# Side-chain swaps in a minibinder against a RecX family regulator

The target is a RecX family transcriptional regulator from Eubacteriales.

Target sequence: MGIITKIEQQKRNDDRVNIYVDDKFFIAIFKELVYTFNLKKGNEINEEELKPILDDEMYIKAKNKALNILSHADQSEKKLKEKLSSEFDENIIERVIDFLKSYNLVNDSVLAQKLVNTNVNLNKCGK

Starting binder: QAKPMLKQAKMLLEEAEEAKKRASEQSAEIIAELIRQMKKLLDRMKRLVKEAKKTGGDKSAVRELKRILVKVVKISMKAEEKARERKQ

Predicted complex (target, then binder):
């Protein structure tokens, strides 16, 4: 890859930075990832380091979107996954769901909830 | 139901106070403002818990409590992120 020549906070987004490699714009990421991966001017960045950075970038984006959705309306796990699937990969979505479950912001699946709540089960009509 | 959500929000506030203690002086000022926002949200949650108790668990009050808890979680995350930042 190349050498990080500048890390610059974005003017309009104080939680994001622009990273320059060999004096050329390379990528924009969340500022917290600069600390997580200890990114500094003068360090080399290679493809092996880039993968985990990009994975965490996508995870943070998905987590923020999920929290924004929930701030407007309660959602089942299944419905939330459906809304995220158009933009994010399944492994990223599962990380977000695990995070939300740790704060009790997402319940068990809609099917499990129905079986607990109604005493009516799937043996009638099915679906 | 309503009470567990308030308890969780109180725990998140305590975590933000601890994050402030670990933070640089500059980040601690930012975290202090985030803590003020969390305290306002906790006050709203306390009122809604009382309303839910009086109405026998009104569904609208419970839904609003959950929406507020989402906001408390978001603020708690921001406080933790600020505590990780190094002074420049």
């Amino acid at each position: 890859m190349g050498i990080i020549t500048k890390i610059e906070q974005q003017k309009r987004n104080d939680d994001r930075v622009n990273i320059y490699v060999d004096d050329k714009f390379f990528i924009a990421i969340f500022k917290e990832l600069v600390y997580t991966f200890n990114l500094k001017k003068g360090n080399e960045i290679n493809e092996e380091e880039l993968k985990p950075i990009l994975d965490d970038e996508m995870y943070i984006k998905a987590k923020n979107k999920a929290l924004n959705i929930l701030s407007h309306a309660d959602q089942s796990e299944k419905k939330l996954k459906e809304k995220l699937s158009s933009e994010f990969d399944e492994n990223i979505i599962e990380r977000v769901i695990d995070f939300l479950k740790s704060y009790n912001l997402v319940n068990d699946s809609v099917l499990a909830q129905k079986l607990v709540n109604t005493n009516v089960n799937l043996n009638k009509c099915g679906k | 139901q309503a009470k567990p959500m308030l308890k969780q929000a109180k725990m998140l506030l305590e975590e933000a106070e601890e994050a402030k203690k670990r933070a640089s002086e500059q980040s601690a000022e930012i975290i202090a403002e985030l803590i003020r926002q969390m305290k306002k949200l906790l006050d709203r949650m306390k009122r809604l818990v009382k309303e839910a108790k009086k109405t026998g668990g009104d569904k609208s009050a419970v839904r609003e409590l959950k929406r507020i808890l989402v906001k408390v979680v978001k603020i708690s995350m921001k406080a933790e992120e600020k505590a990780r930042e190094r002074k420049q």

All structures and binding effects described here are computed predictions, not measurements.

## 1. R86D

Predicted binding by the R86D variant resembles that of the baseline, meaning the best design so far, here the starting binder. Binder Arg86, in the loop after helix 3, only grazes target Tyr35, and aspartate finds no lasting partner. With so little contact, reversing the charge seems to matter little. The swap is not kept.

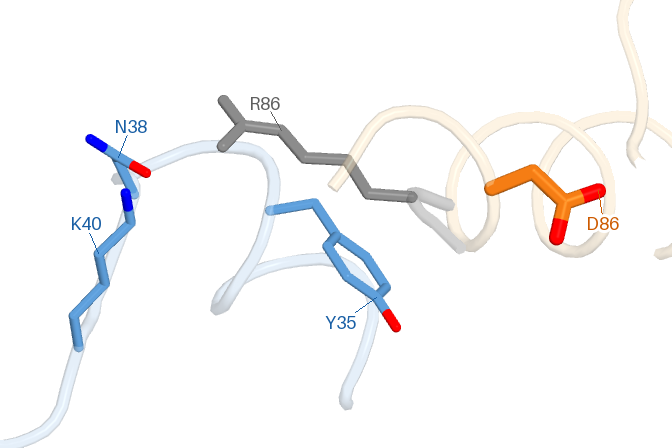
R86D near target Tyr35, Asn38 and Lys40, with the old side chain gray, the new one orange and target residues blue. Here and below, any dashes link polar atoms that lie close in one sampled model; the text counts only contacts that most of the models share.

## 2. V70L

With V70L, the binder is predicted to hold the target far less tightly. Binder Val70, on helix 3, nestles against target Leu67, Leu70, Ser71 and Leu105. Leucine loses the contact with target Leu67 despite being longer, which suggests that a bigger side chain cannot settle properly here. Valine stays.

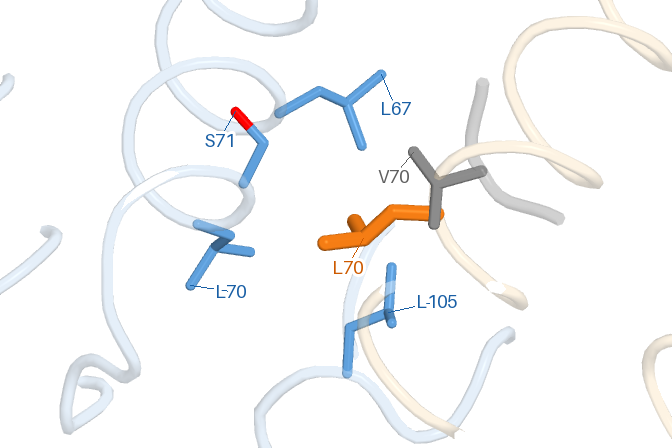
V70L among target Leu67, Leu70, Ser71 and Leu105.

## 3. R67S and L69E

In the R67S plus L69E variant, the modelled bond with the target is weaker than in the baseline. On helix 3, binder Arg67 brushes target Leu70, Ser71 and His72, whereas serine hydrogen-bonds to the Ser71 backbone. Binder Glu69 still lies against target Leu105, as leucine does, and binder Arg84 loses its hydrogen bond to target Thr36.

Pressing a charge against a hydrophobic residue is a plausible cost, but the two swaps cannot be judged separately. Both are dropped.

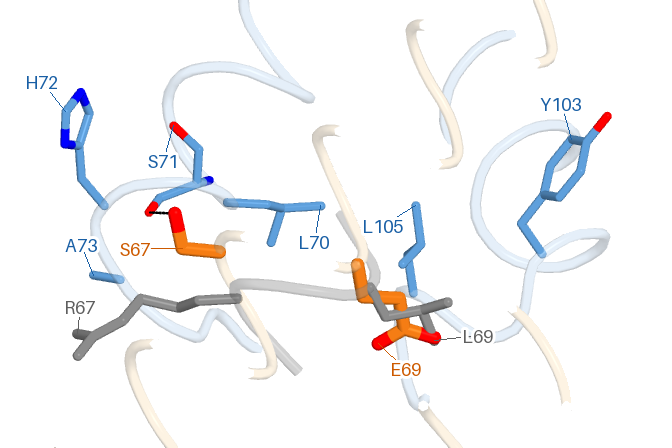
R67S and L69E with target Leu70, Ser71, His72, Ala73, Tyr103 and Leu105.

## 4. L12F

Taken alone, L12F is expected to bind less tightly than the baseline. Binder Leu12, on helix 1, rests against target Tyr103. Phenylalanine keeps that contact and reaches target Leu122, but the binder shifts on the target. Making room for the ring may cost more than the added contact returns, so leucine stays.

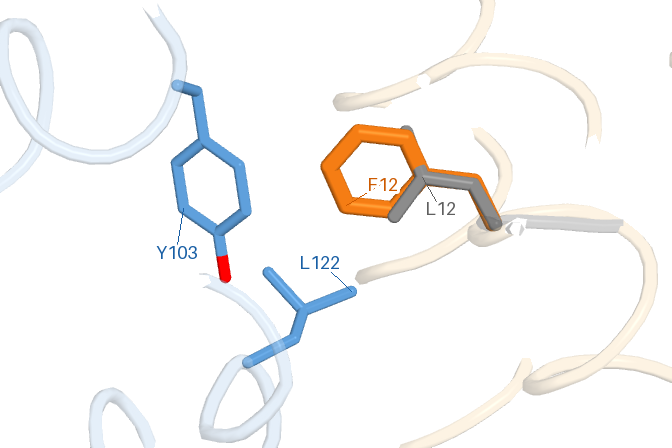
L12F with target Tyr103 and Leu122, the old binder overlaid on the new pose.

## 5. R84H

Computed binding by the R84H variant is close to the baseline's. Binder Arg84, at the end of helix 3, forms a salt bridge with target Glu32 and a hydrogen bond to target Thr36. Histidine trades these for packing against target Tyr35, while binder Glu81 ends up near the like-charged target Asp15. The ring contact may offset the losses, or those polar links may be worth little. Arginine is retained.

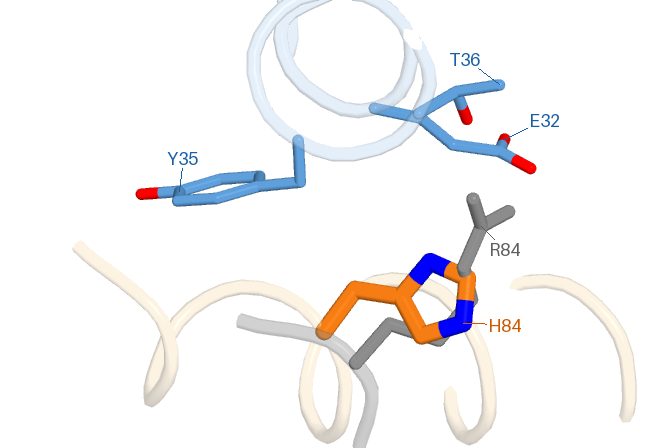
R84H beside target Glu32, Tyr35 and Thr36.

## 6. R84N

With R84N, the binder appears in the model to bind about as tightly. Asparagine gives up the same links and merely skims target Tyr35. Since almost nothing replaces them, the salt bridge and hydrogen bond probably contribute little, as is common where water competes for polar groups. The baseline stands.

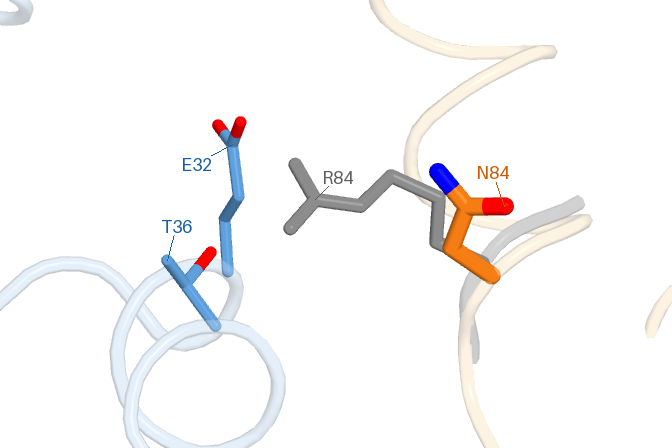
R84N with target Glu32 and Thr36.

## 7. R86Y

In the R86Y variant, the predicted bond is about as strong as in the baseline. Tyrosine loses arginine's light touch on target Tyr35 and makes no stable contact of its own. Binder Glu81 also no longer sits close to the like-charged target Glu32, with no evident benefit. The swap is set aside.

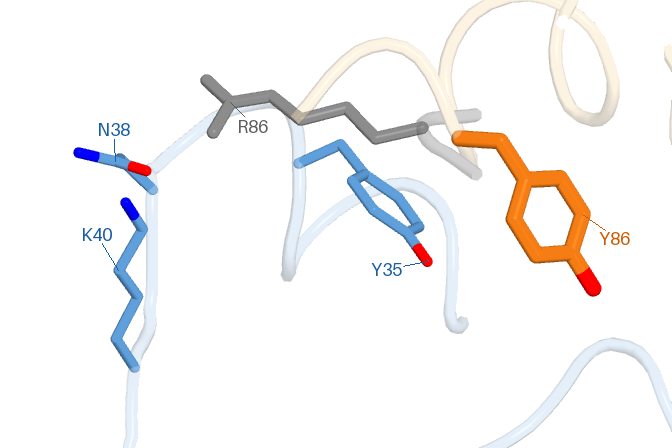
R86Y near target Tyr35, Asn38 and Lys40.

## 8. V73F and K82E

Taken together, V73F and K82E are predicted to leave binding far weaker than the baseline's. On helix 3, binder Val73 fits against target Leu67, Phe99 and Tyr103, while binder Lys82 lies near the like-charged target Lys31.

The variant cannot be placed reliably on the target, so its contacts are unknown. Phenylalanine may overfill valine's hydrophobic site, but a contribution from K82E cannot be excluded. Neither swap is kept.

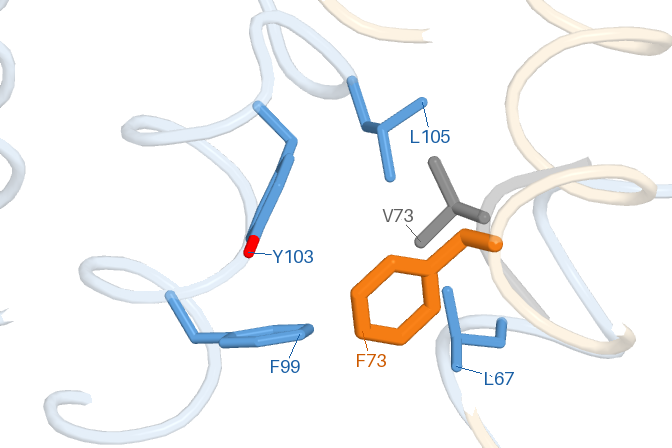
V73F with target Leu67, Phe99, Tyr103 and Leu105.

## 9. R84Q

Modelled binding by the R84Q variant roughly matches the baseline's. Glutamine makes only glancing contact with target Glu32, Tyr35 and Thr36, in place of arginine's salt bridge and hydrogen bond. Like histidine and asparagine, it suggests that those links are dispensable. The baseline is unchanged.

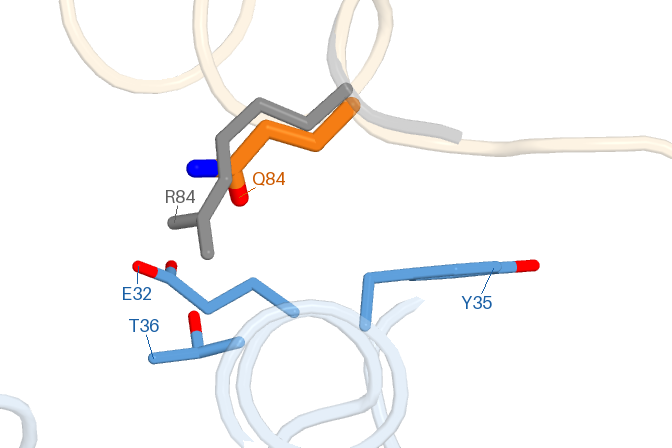
R84Q beside target Glu32, Tyr35 and Thr36.

## 10. K66Y

With K66Y, the binder is expected to bind less tightly. Binder Lys66, on helix 3, forms a salt bridge with target Asp74. Tyrosine instead leans on target Leu70 and Leu105 and hydrogen-bonds to the Leu105 backbone. The binder shifts, and its Arg84 loses the hydrogen bond to target Thr36. The new packing apparently cannot make up for the lost charge pair, so the swap is dropped.

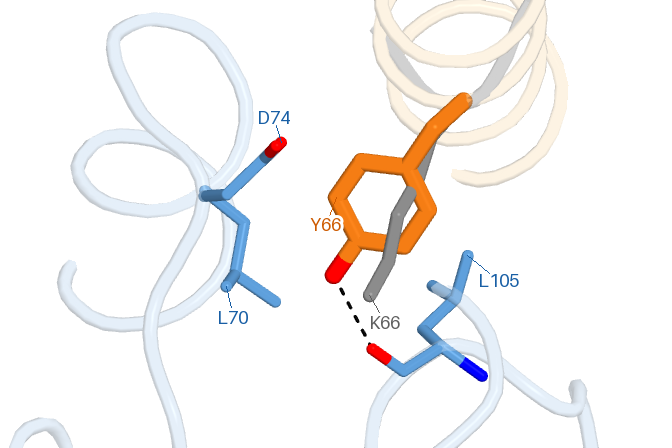
K66Y with target Leu70, Asp74 and Leu105, the old binder overlaid on the new pose.

## 11. K66E

In the K66E variant, the computed bond is far weaker than in the baseline, and no dependable bound arrangement emerges. Glutamate puts a negative charge where lysine pairs with target Asp74, so the likely explanation is that attraction turns into repulsion. This swap is also discarded.

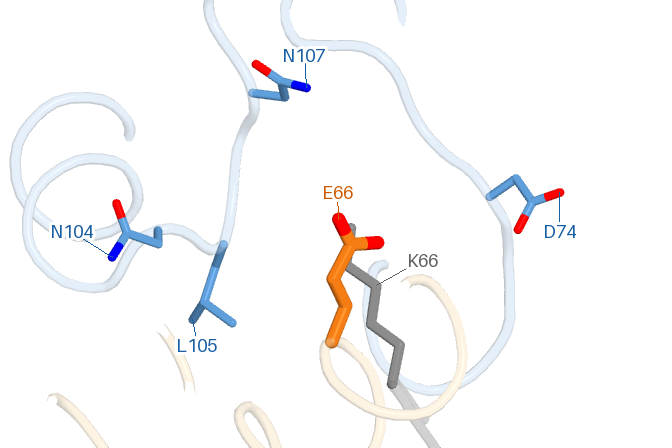
K66E with target Asp74, Asn104, Leu105 and Asn107.

## 12. K66R

Taken alone, K66R is predicted to bind more tightly than the baseline. Arginine preserves the salt bridge with target Asp74 and adds packing against target Asp74, Leu105, Val106 and Asn107. Elsewhere, binder Glu81 is no longer close to target Glu32.

Arginine's broad, flat guanidinium group probably lets it supply both charge and surface contact to these target loops. K66R is carried forward into the new baseline.

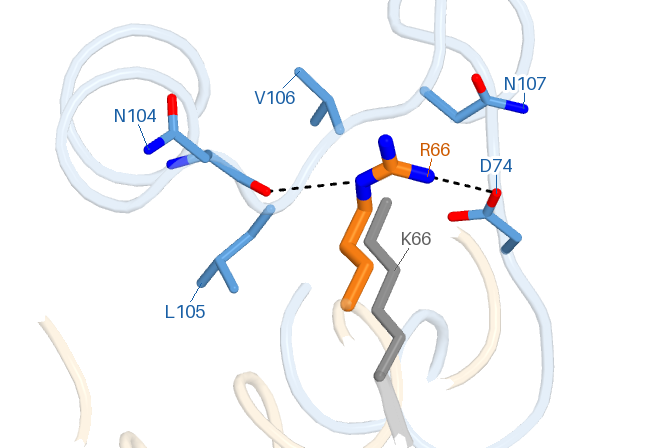
K66R with target Asp74, Asn104, Leu105, Val106 and Asn107.

## 13. R84E

Predicted binding by the R84E variant trails that of the new baseline. Binder Arg84 now rests against target Tyr35, and glutamate does too, so packing does not explain the loss. Given that histidine, asparagine and glutamine are tolerated in the earlier baseline, the trouble may be a negative charge in the neighbourhood of target Glu32. Arginine stays.

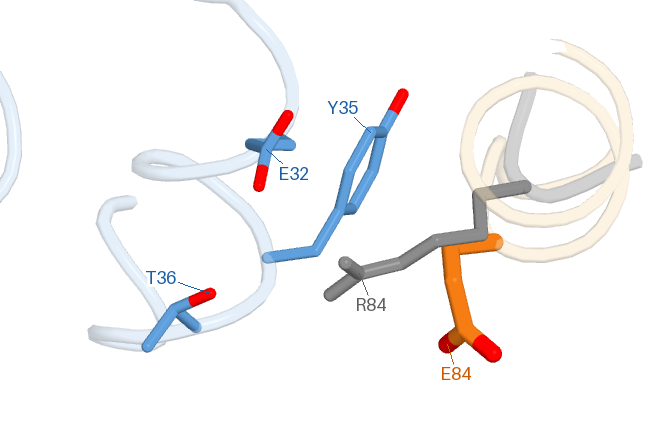
R84E beside target Glu32, Tyr35 and Thr36.

## 14. L69F

With L69F, the modelled binder holds the target far less tightly. Binder Leu69 sits against target Leu105, and phenylalanine touches target Tyr103 as well. Further along, binder Lys78 gains a salt bridge to target Asp15, binder Arg84 leaves target Tyr35 to pair with target Glu32, and binder Glu81 approaches that same acid.

These contacts do not readily explain so large a loss, though the bulky ring may disturb how helix 3 is seated. Leucine is retained.

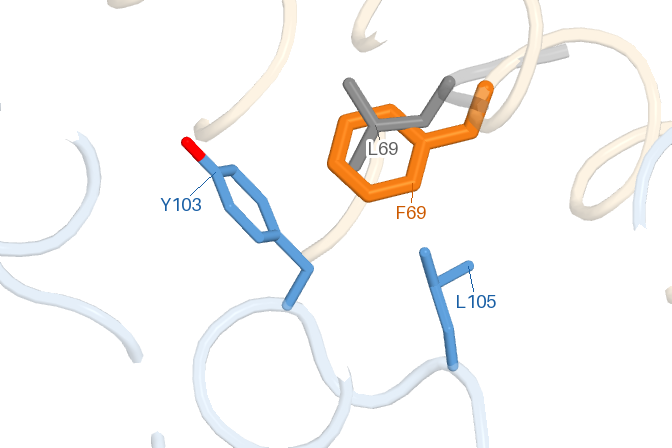
L69F against target Tyr103 and Leu105.

## 15. R86L

In the R86L variant, the expected bond is about as strong as in the baseline. Leucine, like arginine, just brushes target Tyr35. Acidic, aromatic and aliphatic replacements all make little difference, so this loop position seems to lie outside the working interface. The swap is not adopted.

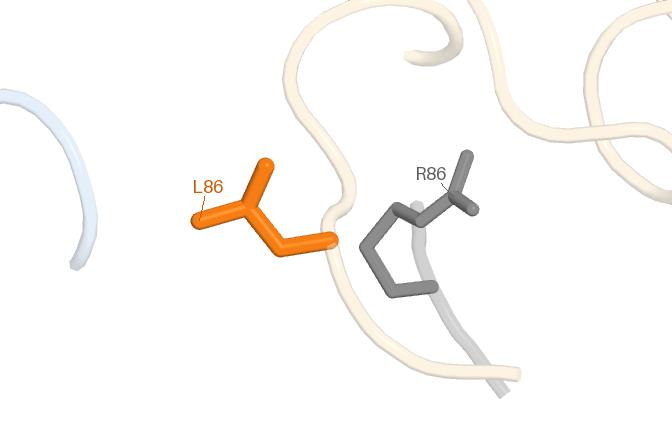
R86L, with no target residue near enough to be drawn.

## 16. P4G and K82M

Taken together, P4G and K82M give far weaker predicted binding than the baseline. Binder Pro4, on helix 1, grazes target Asn104, and binder Lys82 grazes target Asp14. Neither replacement keeps a steady contact.

Losing such faint contacts hardly accounts for the drop. Glycine might loosen the start of helix 1, or lysine's charge might matter, but neither swap is tested alone. Both are dropped.

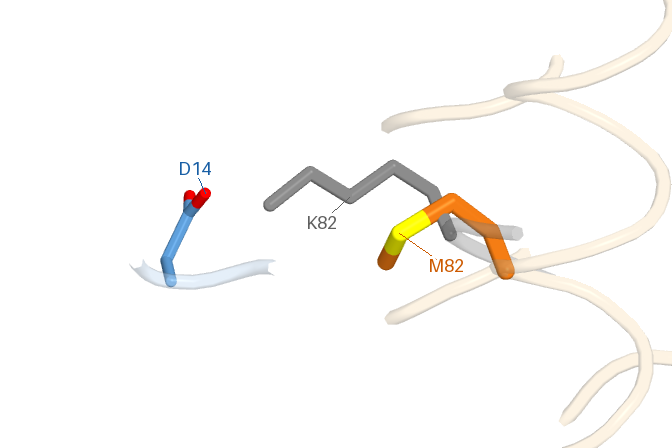
K82M near target Asp14.

## 17. R66Q

Computed binding by the R66Q variant falls short of the baseline's. Glutamine hydrogen-bonds to the backbone of target Leu105, but gives up arginine's salt bridge to target Asp74 and its packing across the loops. As with tyrosine, a backbone hydrogen bond seems a poor substitute for positive charge. Binder Arg66 stays.

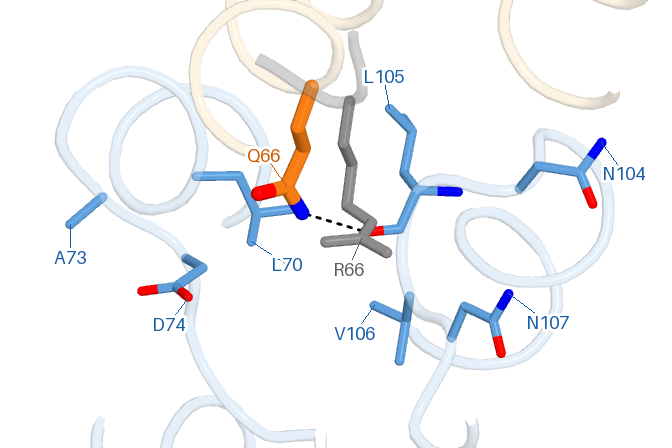
R66Q with target residues including Asp74, Leu105, Val106 and Asn107.

## 18. R63K

With R63K, the binder is predicted to bind about as tightly as before. Binder Arg63, on helix 3, lies against target Asp74, and lysine does likewise, while binder Glu81 moves back near target Glu32. Either long, positive side chain appears to serve, and the baseline keeps arginine.

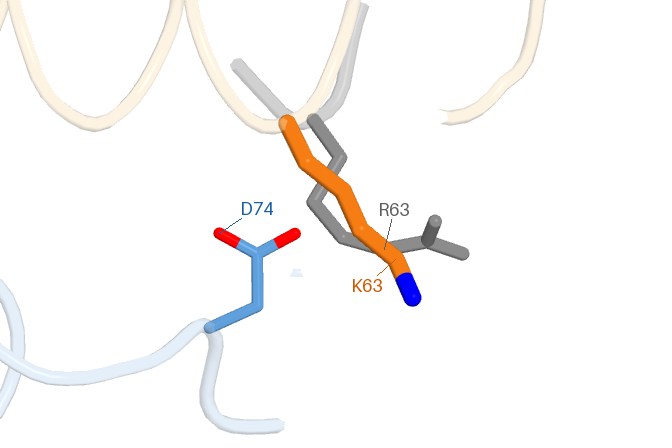
R63K beside target Asp74.

## 19. V70A and E80K

In the V70A plus E80K variant, the predicted bond is stronger than in the baseline. Binder Ala70 keeps valine's contacts with target Leu70 and Ser71 but loses those with target Leu67 and Leu105. Binder position 80, also on helix 3, has no steady target contact as either glutamate or lysine. Meanwhile, binder Lys71 gains packing against target Ser71, and binder Glu81 settles against target Glu32 despite their like charges.

A smaller residue at 70 may let the helix sit closer, which would fit leucine's poor result. However, E80K could act through overall charge or helix stability, so neither swap can take the credit alone. Both are kept.

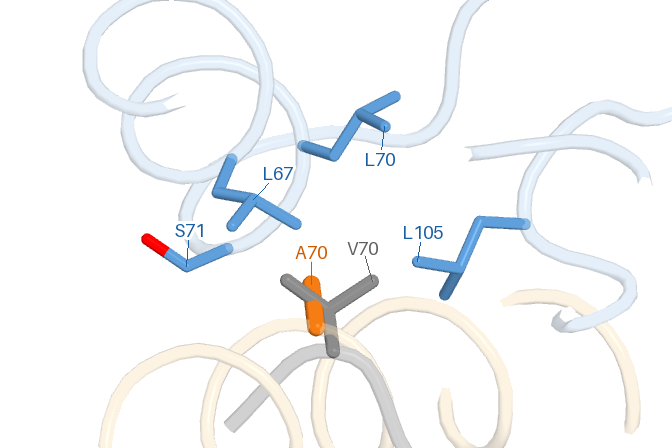
V70A among target Leu67, Leu70, Ser71 and Leu105.

## The best design

The best design combines K66R, V70A and E80K. It is predicted to bind far better than the starting binder, and its interface is modelled with confidence.

Final binder: QAKPMLKQAKMLLEEAEEAKKRASEQSAEIIAELIRQMKKLLDRMKRLVKEAKKTGGDKSAVRELRRILAKVVKISMKAKEKARERKQ

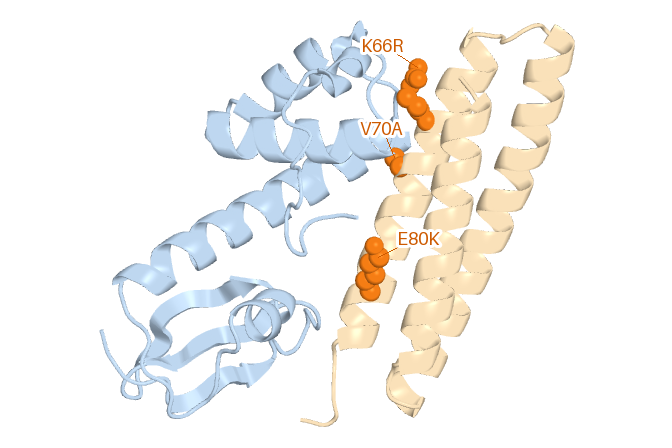
The final complex, with the target pale blue, the binder pale orange and the side chains that differ from the start as orange spheres.

## What this target wants

The predictions favor a helix laid closely along the target's hydrophobic patch. Binder Leu69 meets target Leu105, binder Val73 meets target Leu67, Phe99, Tyr103 and Leu105, and binder Met77, which is never varied, meets target Lys63, Leu67 and Phe99. From helix 1, binder Gln8 and Leu12 also cover target Tyr103.

Modest aliphatic side chains fare best on this face of the binder: leucine at 12 and 69, valine at 73, and a small residue at 70. Extra bulk is disfavored, whether phenylalanine at 12 or 69 or leucine at 70, even when it adds contacts. The evidence for alanine at 70, and against glutamate at 69 or phenylalanine at 73, comes only from paired swaps, as does the warning against P4G and K82M.

Beside the patch, the predictions favor a positive charge at binder position 66 to pair with target Asp74, ideally arginine. The neutral residues tried there do worse, and glutamate does far worse. Binder position 63 accepts arginine or lysine. At the binder's far end, position 86 tolerates everything tried, while position 84 accepts neutral polar side chains but is best kept free of negative charge.